# Reading a minibinder's interface with MoaE

The starting design is an 83-residue minibinder modelled against MoaE, a bacterial molybdenum cofactor biosynthesis protein. Its second and third helices form the binding face. The binder's V44, I48, F74 and V78 cover the target's strand tryptophans, W128 and W140, while its V55, Y58 and F67 gather around the target's helical M61. Salt bridges reach the target's K64, K130 and E139.

All structures here are computed, so read every effect on binding as a prediction, not a measurement. Each mutant is built from the running best and compared with it, and edits always refer to the binder.

Target sequence: MPEDNEKIFARITTSPLSADSAYQFCLSPENGAVNIFIGTVRNEFGGRPVEQIDYQAYPDMAEKILRTILQSACGQWPLNKVYAVHRIGLLKVTEASIVVAVGAGHRGEAFEACRWIMEAIKRDLPVWKKEFFADGSVEWQHAGATAISKK

Starting binder: SRELSREEKVRRGRRAFEEAKRELRRIIRERRRRGESSEHVERVLKPIIKFEKQVIDYLGEGASQEFLEWLINFLKEVLGDLD

Here is the predicted structure of the unmutated complex.
Amino acid sequence: MPEDNEKIFARITTSPLSADSAYQFCLSPENGAVNIFIGTVRNEFGGRPVEQIDYQAYPDMAEKILRTILQSACGQWPLNKVYAVHRIGLLKVTEASIVVAVGAGHRGEAFEACRWIMEAIKRDLPVWKKEFFADGSVEWQHAGATAISKK
Amino acid sequence: SRELSREEKVRRGRRAFEEAKRELRRIIRERRRRGESSEHVERVLKPIIKFEKQVIDYLGEGASQEFLEWLINFLKEVLGDLD
């Protein structure tokens, strides 16, 4: 069944992400703002040098959850366009793992909703990563896991 | 290769999670007994527990046999990388 509609685009892909595609999806005469967030692979996790990350998910399940997150955002703010794509597979440092874009009438809603969507993705999206550290070791994390030490 | 019933998929998914949780807890206990850090294994166990219900619900909604096989292989790979 098609799960996208005119307003919502949600995908899990193995292909490199495009911020321009997110921007183009969010263009609409009603929008006075498009806010775009790009999450990229950092060169470290918890102070340890990282060479690459293998993101893993079952696409159909993860897309369903991602779409639900975007639908929930649309229920909370007057959004005209919402876009989220998460890349899976092997990513090198600097490659984009996630692109989120929100098109709204005004910038306040676009900023707030985009932040909320990212926090919901970090909390609820069933995407996992295998981190390949420079010392040759590997570790599994939930993709939303924070590398910064807790106090 | 024969498609399992929805109920059998759920039963197998539950068993896979129980086995994975049991093995992760065993690894935690063994590392602690050796005086080694178990922190990484705990960071793996926590989200597996957190996402279990969501995965089982998805199986109950008629997820494919390919999904079930992916899940079993994913959990096996995670455990293998910790051993």
């Amino acid at each position: 069944m098609p799960e996208d509609n005119e307003k919502i685009f949600a995908r899990i892909t193995t292909s490199p992400l495009s911020a321009d595609s997110a921007y183009q999806f969010c263009l609409s005469p009603e929008n006075g703002a498009v806010n775009i967030f790009i999450g990229t692979v950092r060169n470290e996790f918890g102070g340890r040098p990282v060479e690459q990350i293998d993101y893993q998910a079952y696409p159909d399940m993860a897309e369903k959850i991602l779409r639900t997150i975007l639908q929930s955002a649309c229920g909370q703010w007057p959004l005209n366009k919402v876009y989220a794509v998460h890349r899976i597979g092997l990513l090198k440092v600097t490659e984009a793992s996630i692109v989120v874009a929100v098109g709204a009438g005004h910038r306040g809603e676009a900023f707030e909703a985009c932040r909320w969507i990212m926090e919901a993705i970090k909390r609820d999206l069933p995407v996992w990563k295998k981190e390949f550290f420079a010392d040759g070791s590997v570790e599994w994390q939930h993709a939303g896991a924070t590398a910064i030490s807790k106090k | 290769s024969r498609e399992l019933s929805r109920e059998e998929k759920v039963r197998r998914g539950r068993r896979a999670f129980e086995e994975a949780k049991r093995e992760l807890r065993r690894i935690i206990r063994e590392r602690r007994r050796r005086g080694e850090s178990s922190e990484h294994v705990e960071r793996v166990l926590k989200p597996i527990i957190k996402f279990e219900k969501q995965v089982i619900d998805y199986l109950g909604e008629g997820a494919s046999q390919e999904f079930l096989e992916w899940l079993i292989n994913f959990l096996k790979e995670v455990l293998g990388d910790l051993d």

## Mutant 1: F51Y

Is F51Y predicted to bind worse than the running best?

Result: Yes, far worse. In helix 2, F51 rests against the target's D124, L125, P126 and H142. Tyrosine keeps these neighbours and adds hydrogen bonds to H142 and the backbone of R123, D124 and L125. The contacts do not explain the loss, though the longer side chain may fit awkwardly.

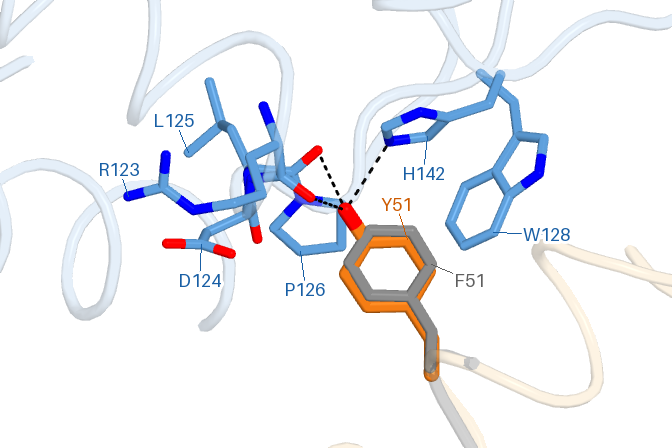
F51Y beside target R123 to P126, W128 and H142, with the old side chain gray, the new one orange and target residues blue. Each close-up shows one of several predicted models, with close polar atoms joined by dashes; some don't hold up in repeat predictions, and the text doesn't count them.

## Mutant 2: H40N+E66K

What happens to predicted affinity with H40N+E66K?

Result: It rises, and both edits are carried forward. In helix 2, H40 lies against the target's E139 and hydrogen-bonds to the backbone of W140, whereas N40 only brushes them. Position 66, in helix 3, grazes the target's Y58 with either charge. These contacts offer no explanation, and neither edit can be credited from this mutant alone.

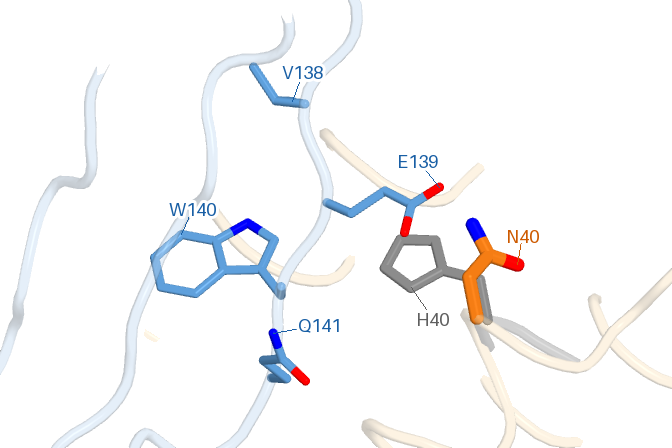
H40N beside target V138, E139, W140 and Q141.

## Mutant 3: E39D

Would you expect E39D to destabilise the complex?

Result: No, predicted stability stays about the same, and the running best stands. This helix 2 position makes no lasting target contact with either acid, so shortening it probably matters little.

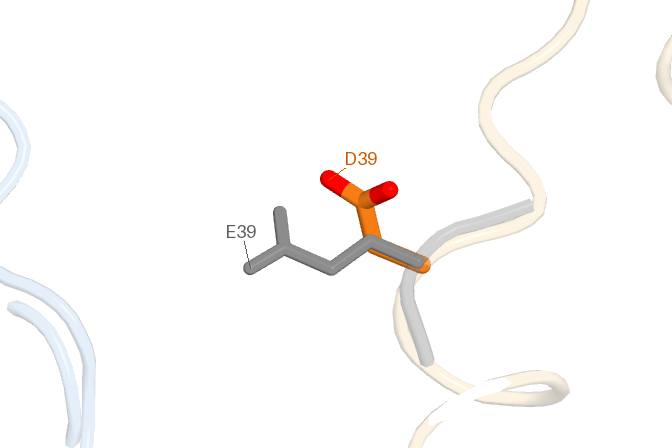
E39D, with no target residue near enough to draw.

## Mutant 4: Y58A+F74Y

In which direction does Y58A+F74Y shift predicted affinity?

Result: Sharply downward. In the running best, the binder's Y58 (helix 2) covers the target's M61, and F74 (helix 3) meets the target's W128 and W140. The mutant cannot be placed reliably, so its contacts are unknown. Removing one ring, adding a hydroxyl to the other, or both could be responsible.

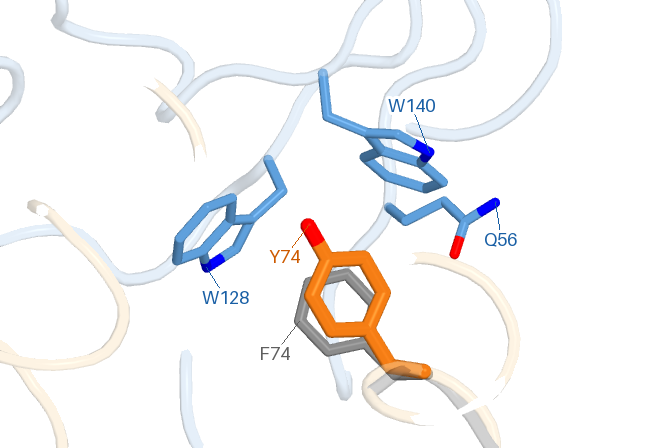
F74Y overlaid on the earlier design's pose, with target Q56, W128 and W140.

## Mutant 5: R43K

What is the predicted consequence of R43K for target engagement?

Result: Probably little change, and R43 stays. This helix 2 arginine forms a salt bridge with the target's E139, while lysine merely skims the target's F45. The exposed bridge seems to contribute little.

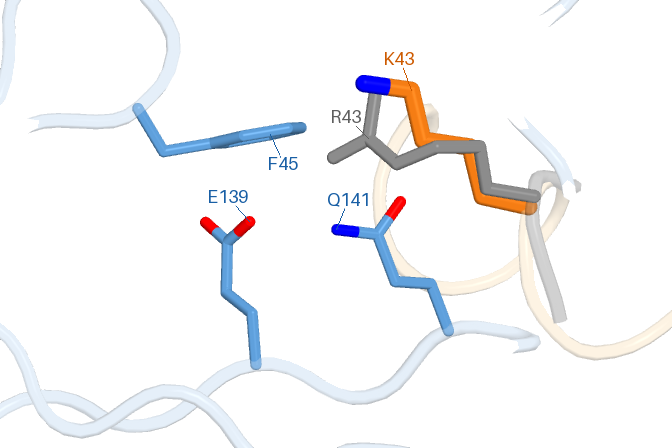
R43K beside target F45, E139 and Q141.

## Mutant 6: K9R

True or false: K9R strengthens predicted binding.

Result: False; it is essentially unchanged, and K9 stays. Position 9 is in helix 1, where neither lysine nor arginine keeps contact with the target.

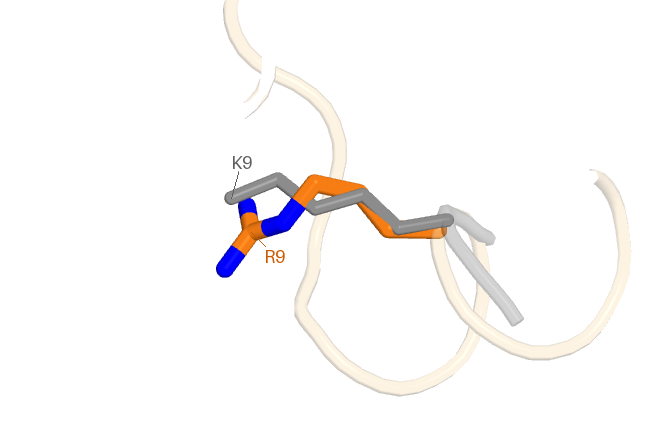
K9R, with no target residue within drawing range.

## Mutant 7: F51E

Is F51E predicted to bind worse than the running best?

Result: No, it is about equivalent, and F51 stays. Glutamate keeps the contact with the target's P126 and trades the ring's other packing for hydrogen bonds to the target's Y58, W128 and H142. Elsewhere, the binder's V44, V55 and F67 gain contacts, while its K50 and Q54 lose some. These changes may balance, and they suggest that tyrosine's problem was not simply polarity.

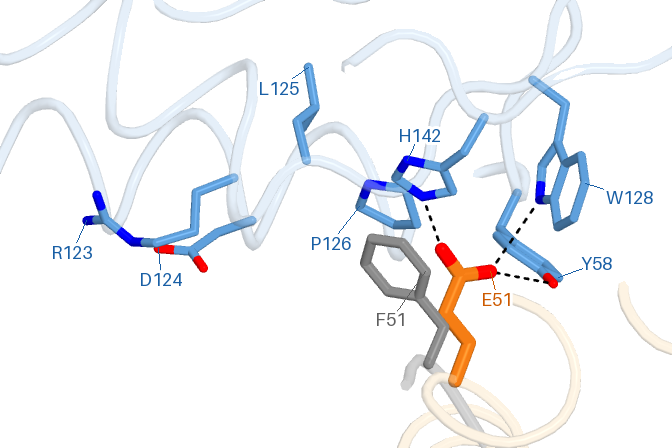
F51E among target Y58, R123 to P126, W128 and H142.

## Mutant 8: Q54H+V55I

What happens to predicted affinity with Q54H+V55I?

Result: It falls. In helix 2, the binder's Q54 lies across the target's M61 and I65, but histidine leaves I65 and hardly reaches M61. Isoleucine at 55 meets M61 as valine does. The rigid ring may follow this surface less well than glutamine, although the two edits cannot be separated.

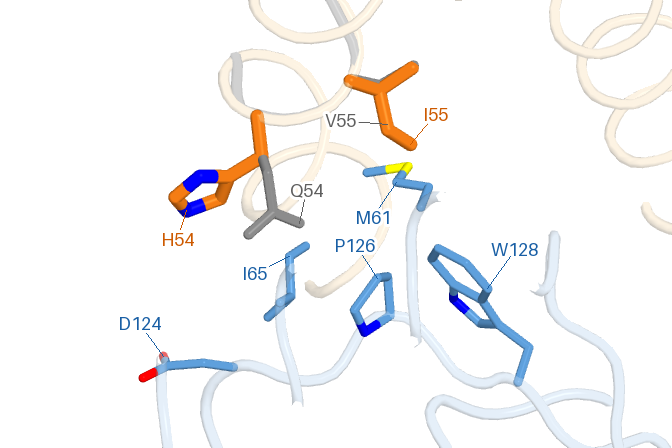
Q54H+V55I beside target M61, I65, D124, P126 and W128.

## Mutant 9: P47D

Would you expect P47D to destabilise the complex?

Result: No, the complex is predicted to be more stable, and D47 is carried forward. Aspartate keeps proline's contacts with the target's W128 and H142 and adds a hydrogen bond to the H142 backbone. The binder's N40, R43 and Q54 also gain hydrogen bonds, though its D81 loses packing against the target's W140. Proline cannot donate a backbone hydrogen bond, so replacing it may also let helix 2 settle better.

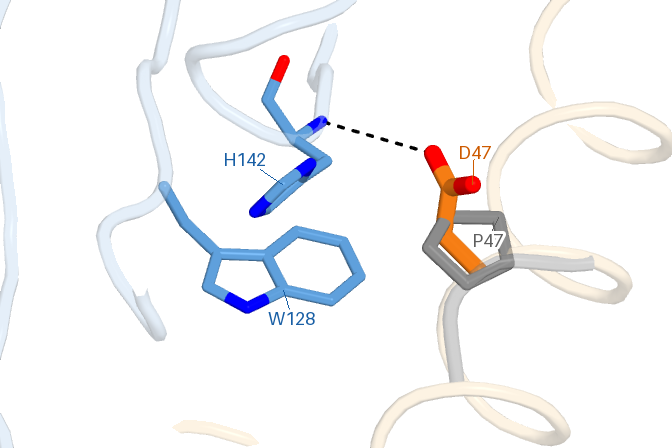
P47D beside target W128 and H142.

## Mutant 10: N40H+V78F

In which direction does N40H+V78F shift predicted affinity?

Result: Neither, to any clear degree, so neither edit is kept. Histidine retains the bond to the target's W140 backbone and shifts its packing from E139 to Q141. In helix 3, F78 reaches both target tryptophans, where valine meets only W140. The binder's V44, however, loses W140, so gains and losses may cancel.

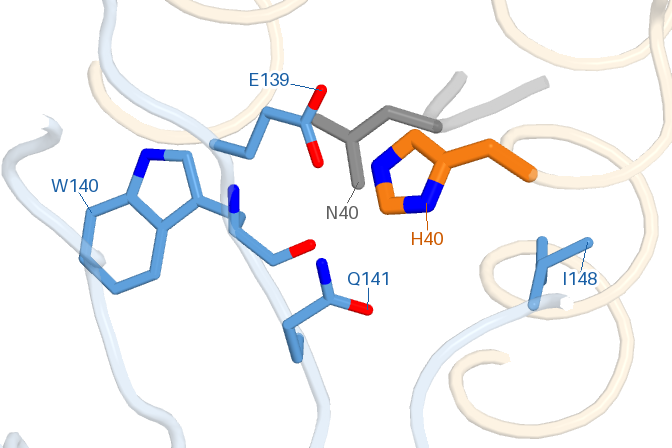
N40H beside target E139, W140, Q141 and I148.

## Mutant 11: L82I

What is the predicted consequence of L82I for target engagement?

Result: Probably no real change, and L82 stays. Near the end of helix 3, leucine leans on the target's W140, which isoleucine scarcely reaches. The binder's D81 regains its packing there, perhaps compensating, while polar contacts reshuffle elsewhere.

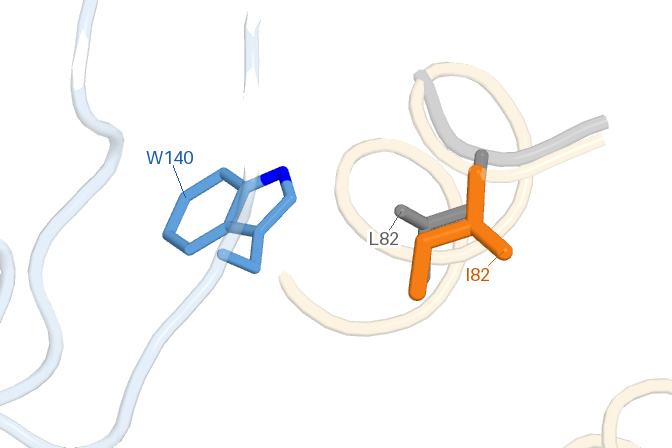
L82I beside target W140.

## Mutant 12: Y58F

True or false: Y58F strengthens predicted binding.

Result: False; it gets weaker. Phenylalanine in helix 2 still covers the target's M61 and also meets D60. No tyrosine hydrogen bond to the target is evident, so the contacts leave the loss unexplained. The hydroxyl may simply suit this spot near the target's charged D60 and K64.

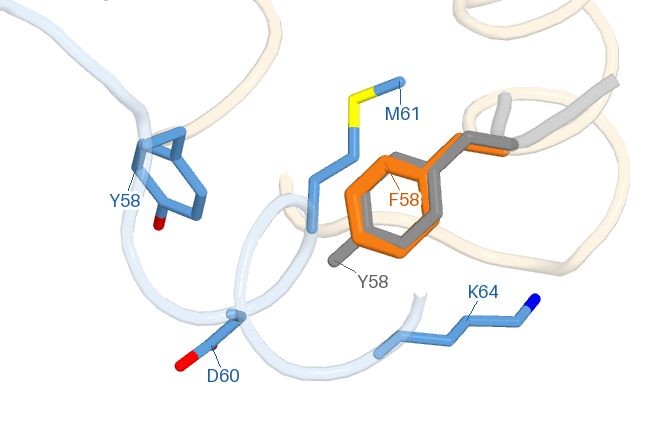
The binder's Y58F beside target Y58, D60, M61 and K64.

## Mutant 13: I48M

Is I48M predicted to bind worse than the running best?

Result: No, it is better, and M48 is carried forward. Both residues press against the target's W128 from helix 2, but flexible, sulfur-containing methionine may fit the ring more closely. The binder's K50 gains a salt bridge with the target's D124, despite nearing the positive R123, and D81 regains packing with W140. The binder's D47 loses its bond to the H142 backbone, which therefore seems dispensable.

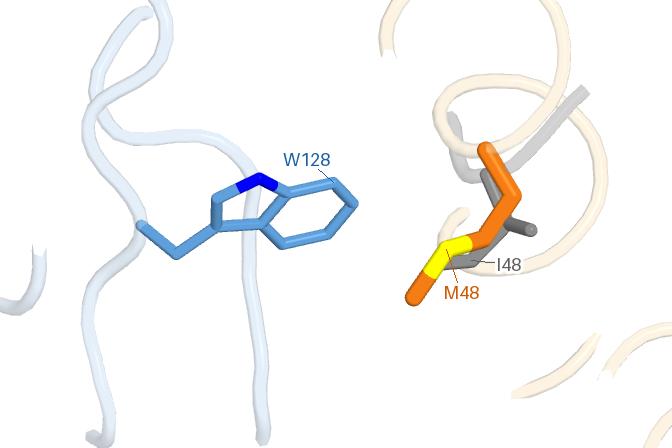
I48M beside target W128.

## Mutant 14: L82I

What happens to predicted affinity when L82I is introduced alongside M48?

Result: It holds roughly steady, and L82 stays. Isoleucine again draws back from the target's W140. The binder's N40 and V44 also lose contact there, while its R43 reaches the target's I148. The edge of this patch appears forgiving.

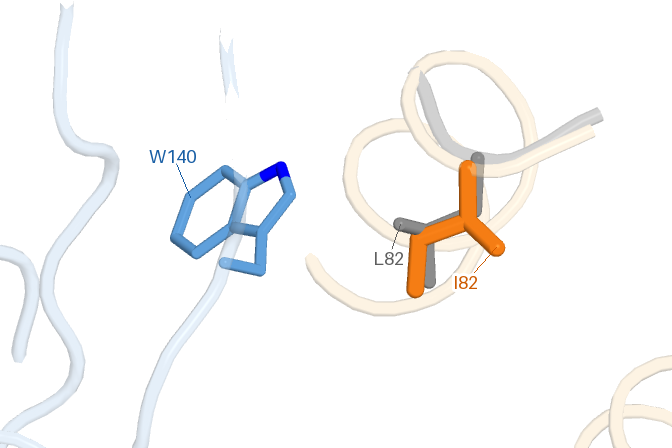
L82I in the M48 design, beside target W140.

## Mutant 15: F51Y+D81E

Would you expect F51Y+D81E to destabilise the complex?

Result: Yes, the complex is predicted to be less stable. Tyrosine keeps the contacts F51 now makes with the target's P126 and W128. In helix 3, E81 preserves the salt bridge to the target's K130 but loses aspartate's contact with V138 and hydrogen bond to W140. Since F51Y alone fared badly earlier, D81E cannot be singled out.

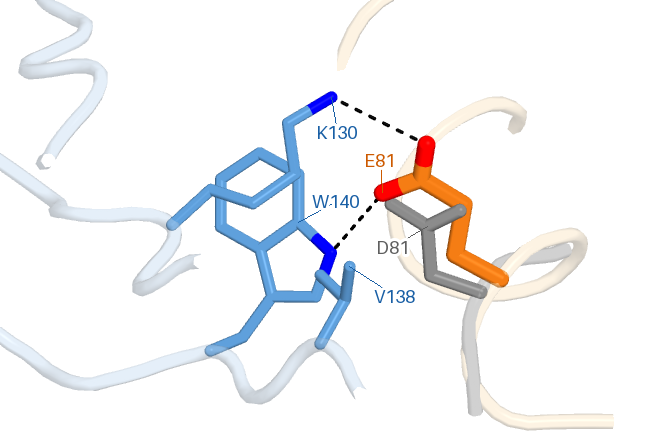
D81E beside target K130, V138 and W140.

## Mutant 16: K66E

In which direction does K66E shift predicted affinity?

Result: Neither; it is about unchanged, and K66 stays. Both residues only graze the target's Y58. Because this undoes half of mutant 2 without clear cost, H40N is the likelier source of that gain, although the surrounding design has since changed.

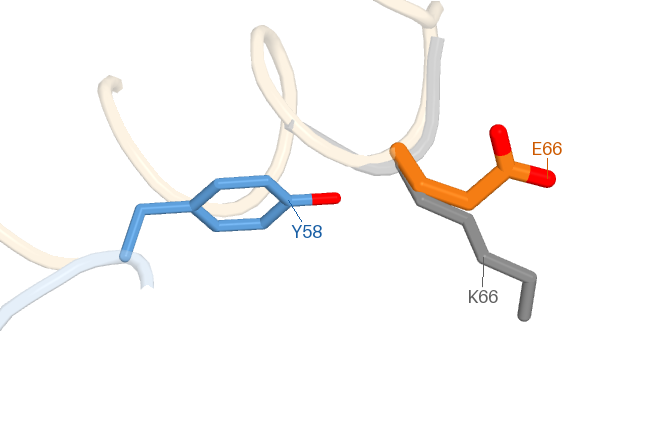
K66E beside target Y58.

## Mutant 17: F67Y

What is the predicted consequence of F67Y for target engagement?

Result: Probably weaker engagement. Either ring reaches from helix 3 to the target's Y58 and M61, but the hydroxyl finds no hydrogen-bond partner on the target and may be costly to bury. The interface also shifts: the binder's K50 loses its bridge to D124, and F51 trades W128 for D124 and H142.

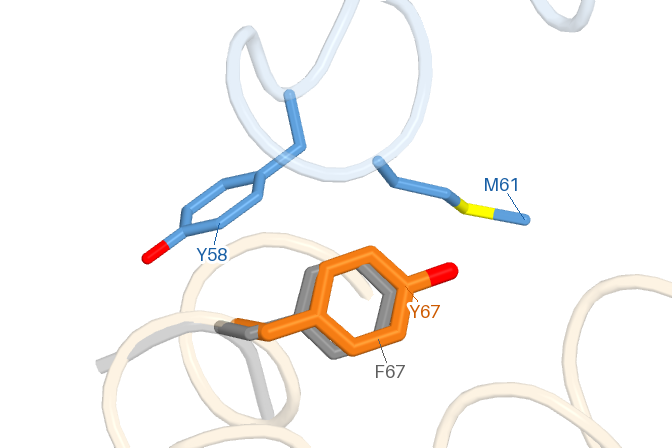
F67Y beside target Y58 and M61.

## Mutant 18: V55E

True or false: V55E strengthens predicted binding.

Result: False; it gets far weaker. Valine in helix 2 nestles against the target's M61, whereas glutamate finds no stable contact. The binder's R43 and Q54 also lose hydrogen bonds. A charge probably suits this greasy patch poorly.

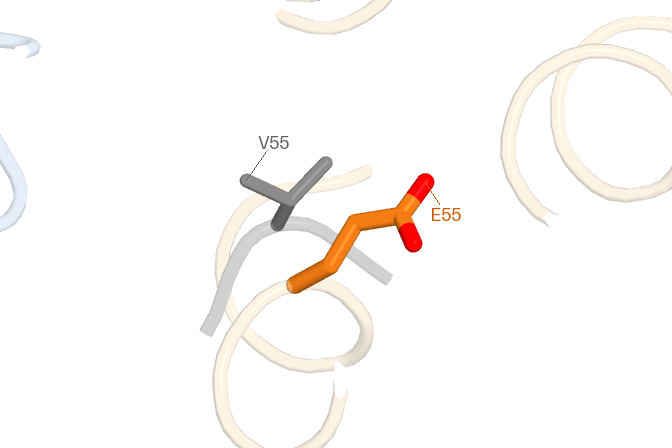
V55E, with the old binder overlaid on the new pose and no target residue near enough to draw.

## Mutant 19: R43N

Is R43N predicted to bind worse than the running best?

Result: No, it is about equivalent, and R43 stays. The shorter asparagine gives up the salt bridge to the target's E139 and the hydrogen bond to Q141. As with lysine, these links seem expendable.

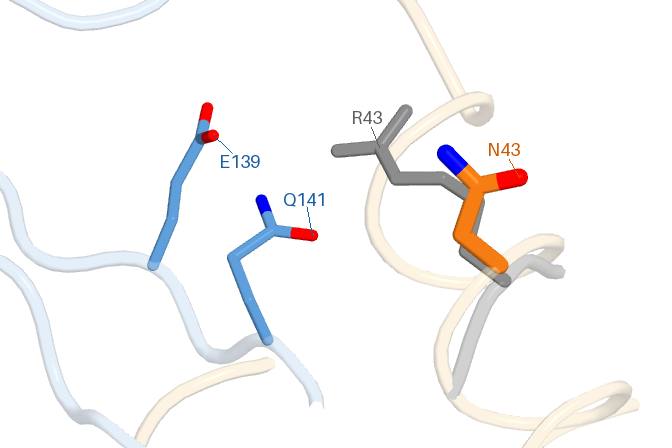
R43N beside target E139 and Q141.

## What MoaE wants from a binder

The overall best is mutant 13, carrying H40N+P47D+I48M+E66K. Its interface is confidently modelled, and it is predicted to bind far better than the start.

Final binder: SRELSREEKVRRGRRAFEEAKRELRRIIRERRRRGESSENVERVLKDMIKFEKQVIDYLGEGASQKFLEWLINFLKEVLGDLD

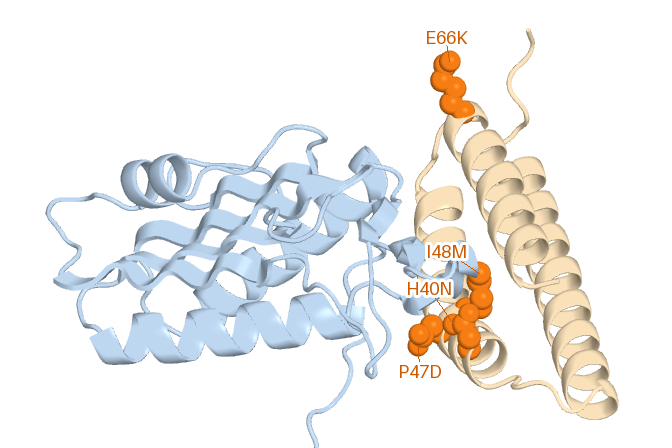
The final complex, with the target pale blue, the binder pale orange and side chains that differ from the start as orange spheres.

The predictions favor covering two hydrophobic patches. At the target's W128 and W140, they prefer methionine at binder position 48 and aspartate over proline at 47, with V44, F74 and V78 completing the cover. Around the target's M61 and Y58, they favor small, nonpolar valine at binder position 55, tyrosine at 58 and phenylalanine at 67.

Polar residues line the rim. The binder's E77 and D81 pair with the target's K130, its K50 with D124 and its E61 with K64, though none of these is edited on its own. Asparagine is tentatively favored at binder position 40, and position 51 accepts phenylalanine or glutamate. Binder positions 9, 39, 43, 66 and 82 tolerate the edits tried.

The predictions argue against an acid at 55, tyrosine at 51 or 67, phenylalanine at 58, and the pairs Y58A+F74Y and Q54H+V55I. On this surface, even a single hydroxyl matters, and extra hydrogen bonds do not guarantee better predicted binding.